An exposed methionine, followed directly by a proline, sits at one end of a largely helical patch on the target, a helix-hairpin-helix protein from Bacillota. A leucine, an isoleucine and further methionines continue this greasy surface, with charged residues around its rim.

The target sequence, possibly a single domain of the protein: MANEVTMQQKIKVISKLTDSGCDTEKKLAKLDMPSILKIKGISIPDMNVIMKLQETSKSGKLYSYLCSGSDDIEKS

The starting binder, a 116-residue nanobody: QLQLVESGGGLVQAGGSMRLSCAASGSISGYYMGWHRQAPGKQRELVAAIDDDRINYDDSVKGRFTISRDNTKNTVYLQMNSLKVEDTAVYYCARGGEKGSPKLYWGQGTQVTVSS

Folding the sequences together gives this model.
């Protein structure tokens, strides 16, 4: 329960990315950790979501991740 | 090739303190450093991050954990105070890649076990 990221939380993170100019998967794939840390209002949960967005975008699972209420792709 | 080696983990009672160290085989100056943790049955998650003078903590550890770095020793630290059972995890050190790269270099991890 407490360790699941909701779709609404993911959408809020996407809004922060868009506001910082990161509005394409190409830009997302090149976003380094220092740049992520500098995003206005960024929290550690937000940073974890961004890293997951990068991973799932690279693996072709981005839409599945966005639609889920939990991160089943990273469970192992 | 860059190597990161975590140390300082072990068994500690709830309410106790522990300091983790991450020694790098190369320079850490000018690089992002982060501490992640992976609890049993959970995904690895970032808990503390440092880049130059920017520091960020997860709310669950804010006020209890302190990340710091010693660039002359190529070492990053995590001071953990007021430890709770839920802090039990394998803790991983990570260093960022070059500018424009999202790559992370990882250590092997150190076990932290907090008993009630």
């Amino acid at each position: 329960m407490a360790n699941e990221v909701t779709m609404q939380q993911k959408i809020k993170v996407i809004s922060k990315l868009t506001d910082s100019g990161c509005d394409t998967e190409k830009k997302l794939a090149k976003l380094d950790m220092p740049s992520i840390l500098k995003i206005k209002g960024i929290s550690i949960p937000d940073m974890n979501v961004i890293m997951k967005l990068q991973e799932t975008s690279k693996s072709g699972k981005l839409y599945s991740y966005l639609c889920s209420g939990s991160d089943d792709i990273e469970k192992s | 090739q860059l190597q990161l080696v975590e140390s300082g983990g072990g068994l500690v009672q709830a309410g106790g303190s522990m300091r983790l160290s991450c020694a790098a085989s190369g320079s850490i100056s000018g690089y992002y450093m982060g501490w992640h943790r992976q609890a049993p049955g959970k995904q690895r998650e970032l808990v503390a991050a440092i880049d130059d003078d920017r520091i960020n903590y997860d709310d669950s550890v804010k006020g209890r954990f302190t990340i710091s770095r010693d660039n002359t020793k190529n070492t990053v630290y995590l001071q953990m105070n007021s430890l709770k059972v839920e802090d039990t995890a394998v803790y991983y050190c990570a260093r960022g890649g070059e500018k424009g790269s999202p790559k992370l270099y990882w250590g092997q991890g150190t076990q932290v076990t907090v008993s009630s």

Every structure and every effect on binding described here was computed, and none was measured. Numbering runs sequentially along each chain and follows no antibody scheme.

In the starting model, the binder's CDR1 and CDR3 loops met the target around Met33, while CDR2 reached from target Pro34 to Ile44. The framework took part too: its Leu46 lay against target Ile44, Met47 and Met51, and its His36 against Met51.

The first candidate, Tyr32→Val in CDR1, was predicted to lower affinity sharply. The tyrosine had rested on target Met33 and Pro34, and with valine the binder could not be placed reliably. A small branched side chain may be a poor substitute for a broad ring.

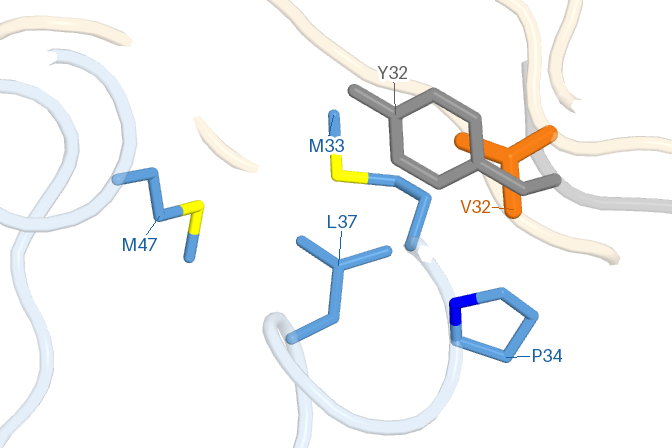
Tyr32→Val near target Met33, Pro34, Leu37 and Met47, with the old side chain gray, the new one orange and target residues blue. Here and below, any dashes link polar atoms that lie close in one sampled model; the text counts only contacts that most of the models share.

Relative to the current lead, still the starting design, Tyr32→Met made the modelled interaction much weaker. No dependable binding geometry emerged. Methionine is long and nonpolar, but it lacks the rigid face that tyrosine had offered target Pro34.

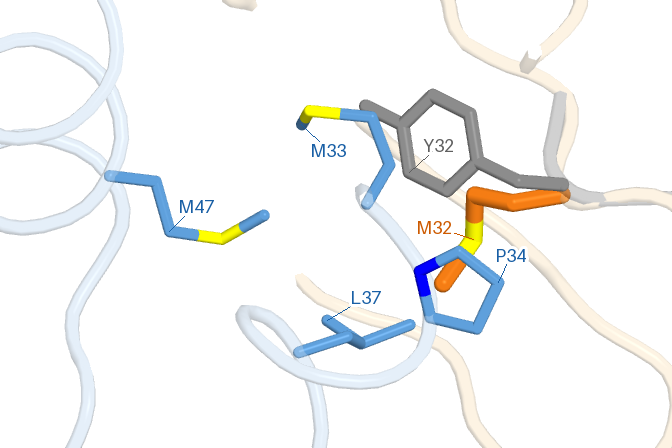
Tyr32→Met laid onto the earlier pose, with target Met33, Pro34, Leu37 and Met47.

The computed effect of Tyr32→Ile on binding was strongly detrimental. Again the binder's placement became uncertain, suggesting that hydrophobicity alone did not satisfy target Met33 and Pro34.

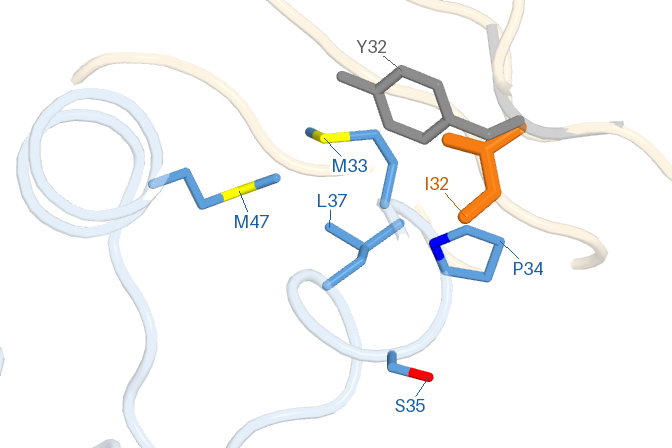
Tyr32→Ile laid onto the earlier pose, with target Met33, Pro34, Ser35, Leu37 and Met47.

With Pro102→Val in CDR3, predicted affinity fell. Proline had leaned on target Lys30. Valine reached both Lys30 and Leu31, but binder Leu104 lost its contact with target Met33. Proline restricts the backbone, so it may have held the loop in a shape that served its neighbors.

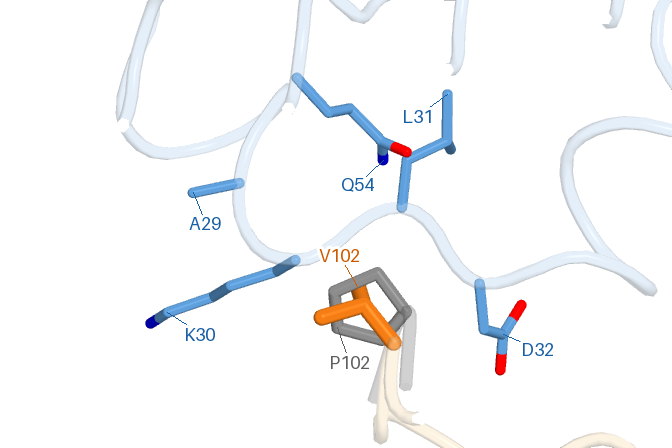
Pro102→Val beside target Ala29, Lys30, Leu31, Asp32 and Gln54.

Compared with the current lead, Tyr32→Leu weakened the predicted interaction greatly. Leucine comes closer to a ring's shape than valine does, yet the tyrosine's seat on target Met33 and Pro34 gave way to an unresolved arrangement.

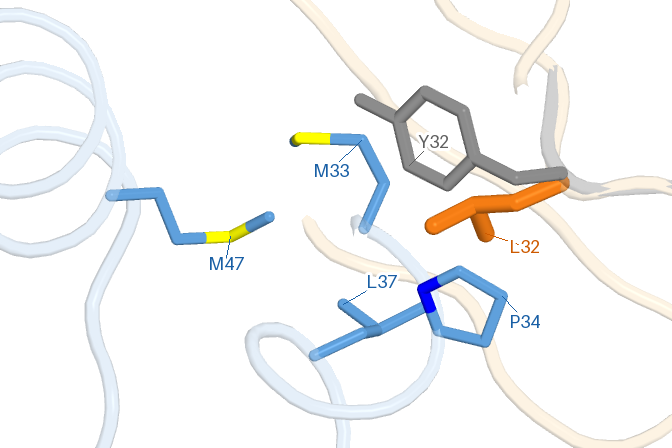
Tyr32→Leu laid onto the earlier pose, with target Met33, Pro34, Leu37 and Met47.

The effect of Ser101→Arg in CDR3 on modelled binding was detrimental. Both serine and arginine only grazed target Lys30 and Asp32, and no salt bridge to the aspartate appeared. The contacts did not explain the loss.

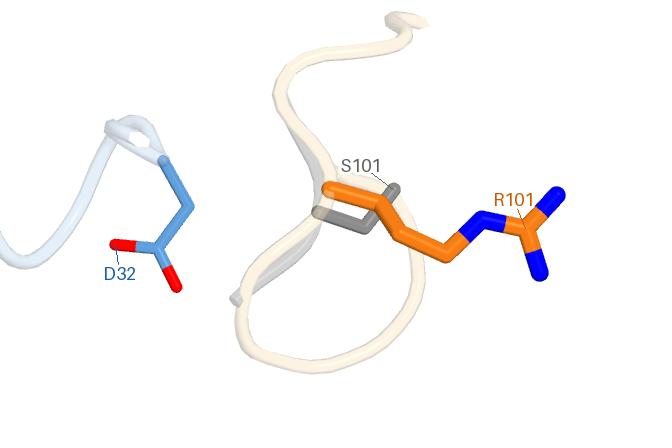
Ser101→Arg beside target Asp32.

When the binder carried Ala49→Asp in CDR2, its expected affinity dropped steeply. Alanine had sat just within reach of target Leu37 and Met47, and the variant had no trustworthy placement. A carboxylate there would probably have to shed water without gaining a polar partner.

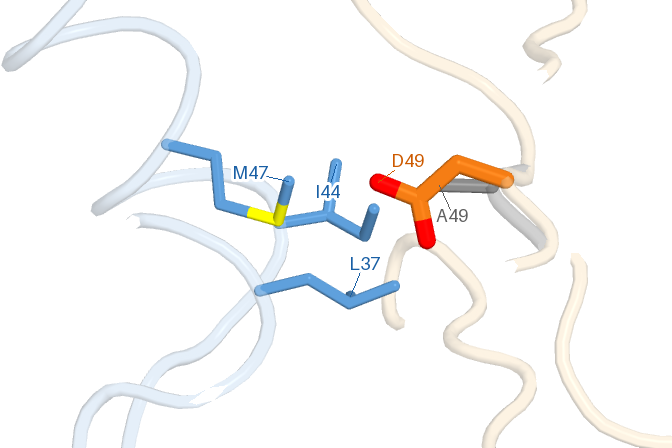
Ala49→Asp laid onto the earlier pose, with target Leu37, Ile44 and Met47.

Against the current lead, Asp58→Glu + Leu104→Asp made the computed interaction far weaker. Asp58 in CDR2 had contacted target Ile44, and Leu104 in CDR3 had covered target Met33. Afterward the complex could not be modelled with confidence. Putting a charge against methionine was a plausible cause, but neither change was tested alone.

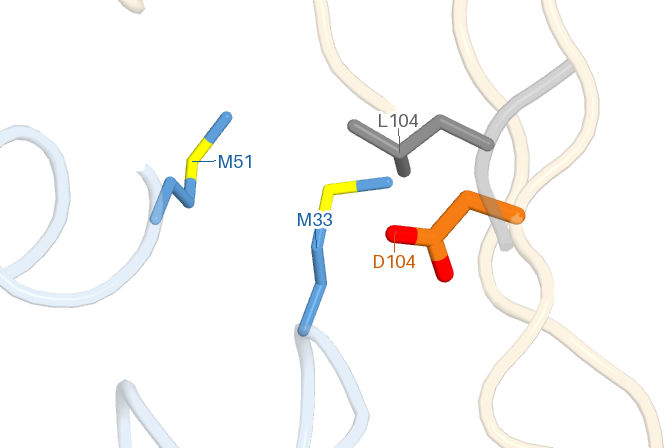
Leu104→Asp beside target Met33 and Met51.

The predicted effect of Asn56→Leu in CDR2 was favorable, and this candidate became the current lead. Asparagine had hydrogen-bonded to the backbone of target Ile42 and touched Ile44. Leucine gave up that bond and nestled among target Leu37, Ile42, Ser43 and Ile44. Nearby, binder Asp51 gained contact with Leu37, while binder Arg54 traded packing against target Leu37 and Lys38 for a hydrogen bond to the Leu37 backbone. Covering more nonpolar surface apparently outweighed the asparagine's lost bond.

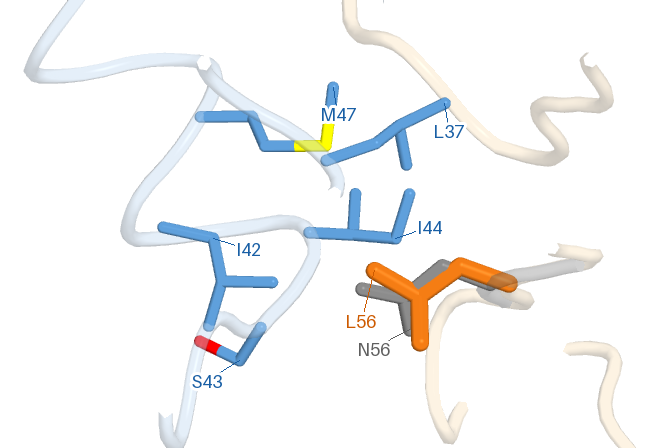
Asn56→Leu among target Leu37, Ile42, Ser43, Ile44 and Met47.

With Asp58→Tyr added to that lead, modelled affinity declined. The ring kept the aspartate's contact with target Ile44 and extended to Pro45. A wider footprint was therefore no guarantee of improvement, and the contacts left the decline unexplained.

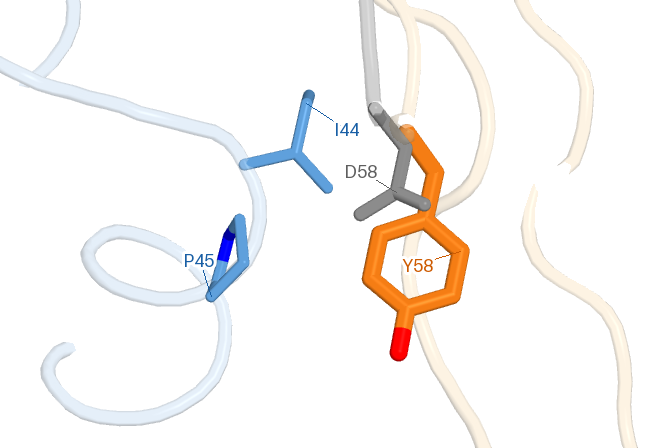
Asp58→Tyr beside target Ile44 and Pro45.

Relative to the current lead, Tyr32→Val + Asp51→Asn made the predicted interaction weaker. Valine touched target Met33, Pro34 and Leu37, as tyrosine did in this lead, and binder position 51 stayed against Leu37. The smaller side chain may have covered the same residues less fully, though the two changes could not be separated. Valine had a defined pose this time, which might reflect Leu56, Asn51 or both.

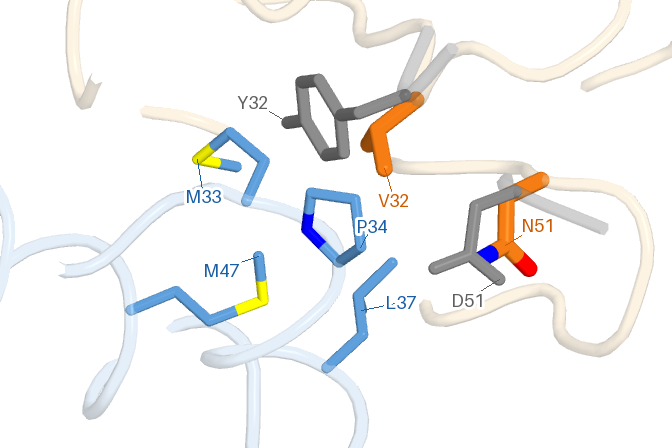
Tyr32→Val + Asp51→Asn with target Met33, Pro34, Leu37 and Met47.

The effect of Tyr32→Asn on computed binding was severely detrimental. Without the ring against target Met33, Pro34 and Leu37, the binder found no convincing position. A small polar amide seemed no better a replacement than the nonpolar side chains had been.

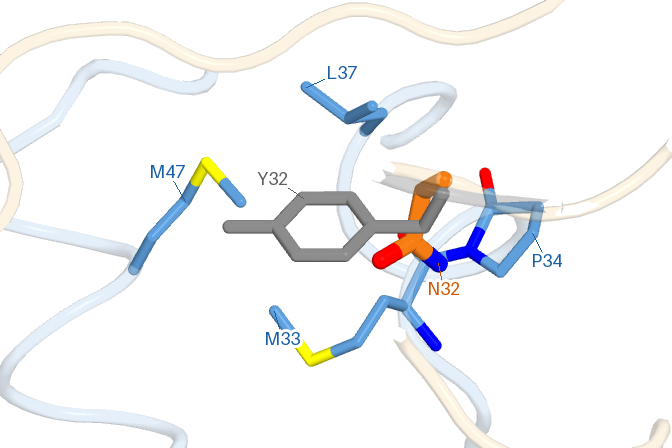
Tyr32→Asn laid onto the earlier pose, with target Met33, Pro34, Leu37 and Met47.

Once the binder carried Tyr57→Leu in CDR2, its predicted affinity rose, and the change joined Leu56 in the current lead. Old and new side chains alike only brushed target Ile44, so direct contacts did not account for the gain. An influence on how the neighboring binder residues sat was possible.

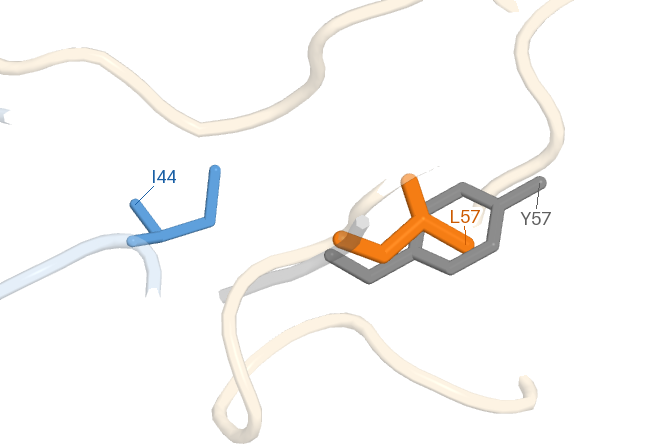
Tyr57→Leu beside target Ile44.

Compared with that lead, Pro102→Arg made the modelled interaction much weaker. Proline had lain against target Ala29 and Lys30. Arginine formed a hydrogen bond to the Ala29 backbone but brought its positive charge close to target Lys58. Repulsion may have compounded the loss of loop rigidity suspected with valine.

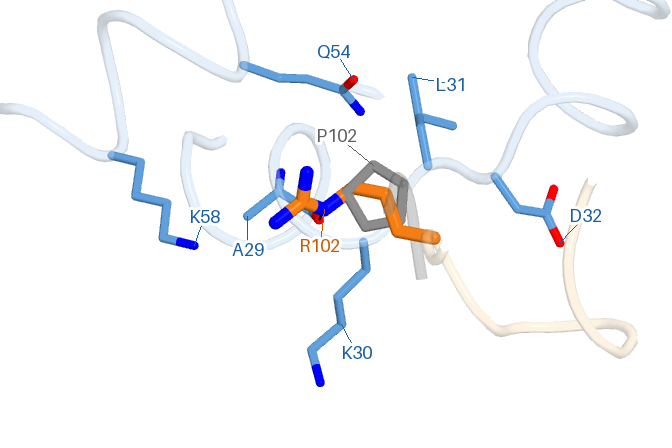
Pro102→Arg with target Ala29, Lys30, Leu31, Asp32, Gln54 and Lys58.

The computed effect of Asp52→Ser + Arg54→Lys, both in CDR2, was favorable, and the pair entered the current lead. Position 52 had no lasting contact with the target before or after. Lysine stayed against target Leu37 without the arginine's backbone hydrogen bond, and binder Asp51 shifted from Leu37 to target Pro34. The loop may have settled more comfortably, but neither change could be credited alone.

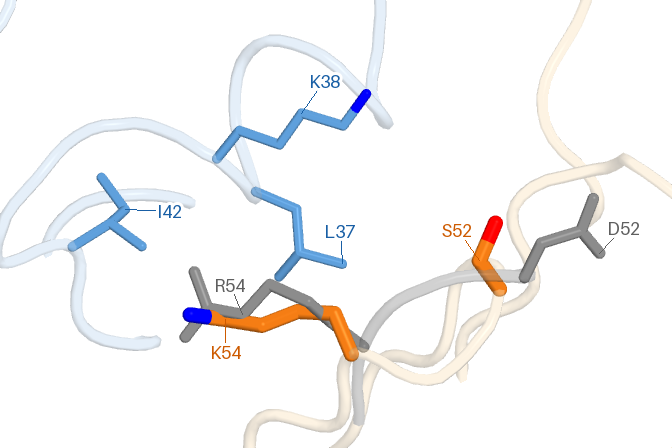
Asp52→Ser + Arg54→Lys with target Leu37, Lys38 and Ile42.

With Leu57→Tyr + Glu98→Tyr, expected affinity fell a long way, and the current lead was kept. Position 57 still only skimmed target Ile44. In CDR3, Glu98 had made glancing contact with target Asp32, whereas its replacement had no steady partner. Undoing the earlier gain at 57 probably contributed, but these faint contacts did not explain so large a drop.

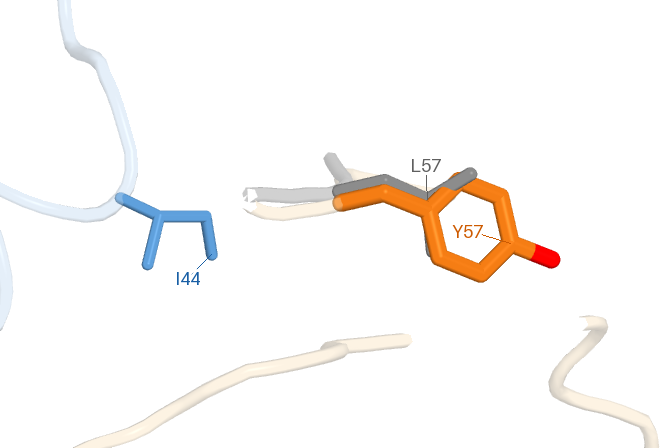
Leu57→Tyr beside target Ile44.

The best design overall carried Asp52→Ser + Arg54→Lys + Asn56→Leu + Tyr57→Leu, all in CDR2. It had a confidently modelled interface and was predicted to bind far better than the starting nanobody.

Its sequence: QLQLVESGGGLVQAGGSMRLSCAASGSISGYYMGWHRQAPGKQRELVAAIDSDKILLDDSVKGRFTISRDNTKNTVYLQMNSLKVEDTAVYYCARGGEKGSPKLYWGQGTQVTVSS

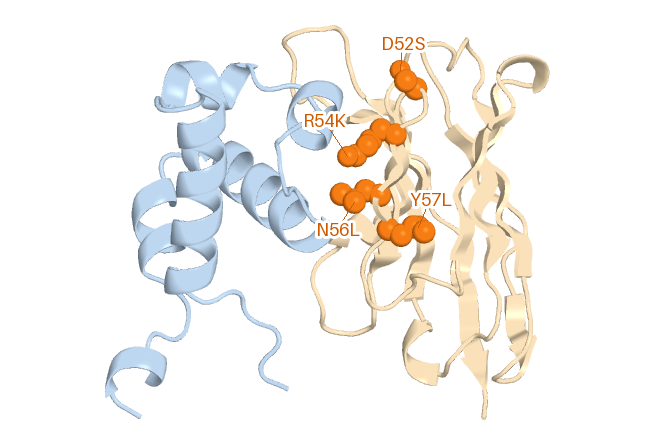
The final complex, with the target pale blue, the binder pale orange and side chains that differ from the start as orange spheres.

Taken together, the predictions favored a binder that covered the target's nonpolar strip. At one end, that meant tyrosine at binder position 32 against target Met33 and Pro34, probably for its ring, although no other aromatic residue was tried. Proline was preferred at binder position 102, where it finally lay against target Ala29 and Gln54. At the other end, leucine was favored at position 56, spanning target Leu37 to Ile44, along with leucine at 57 and the Ser52 and Lys54 pair.

Binder Leu104 on target Met33, Asp51 on Pro34 and Asp58 on Ile44 filled out the interface. So did framework His36 and Leu46 around target Met51, and backbone hydrogen bonds from binder Leu46 to target Asn48 and from binder Gly100 to target Asp32, though positions 36, 46 and 100 were never varied. The predictions argued against non-aromatic replacements at binder position 32, arginine at 101 or 102, tyrosine at 58, and aspartate facing the hydrophobic patch at 49 and possibly 104.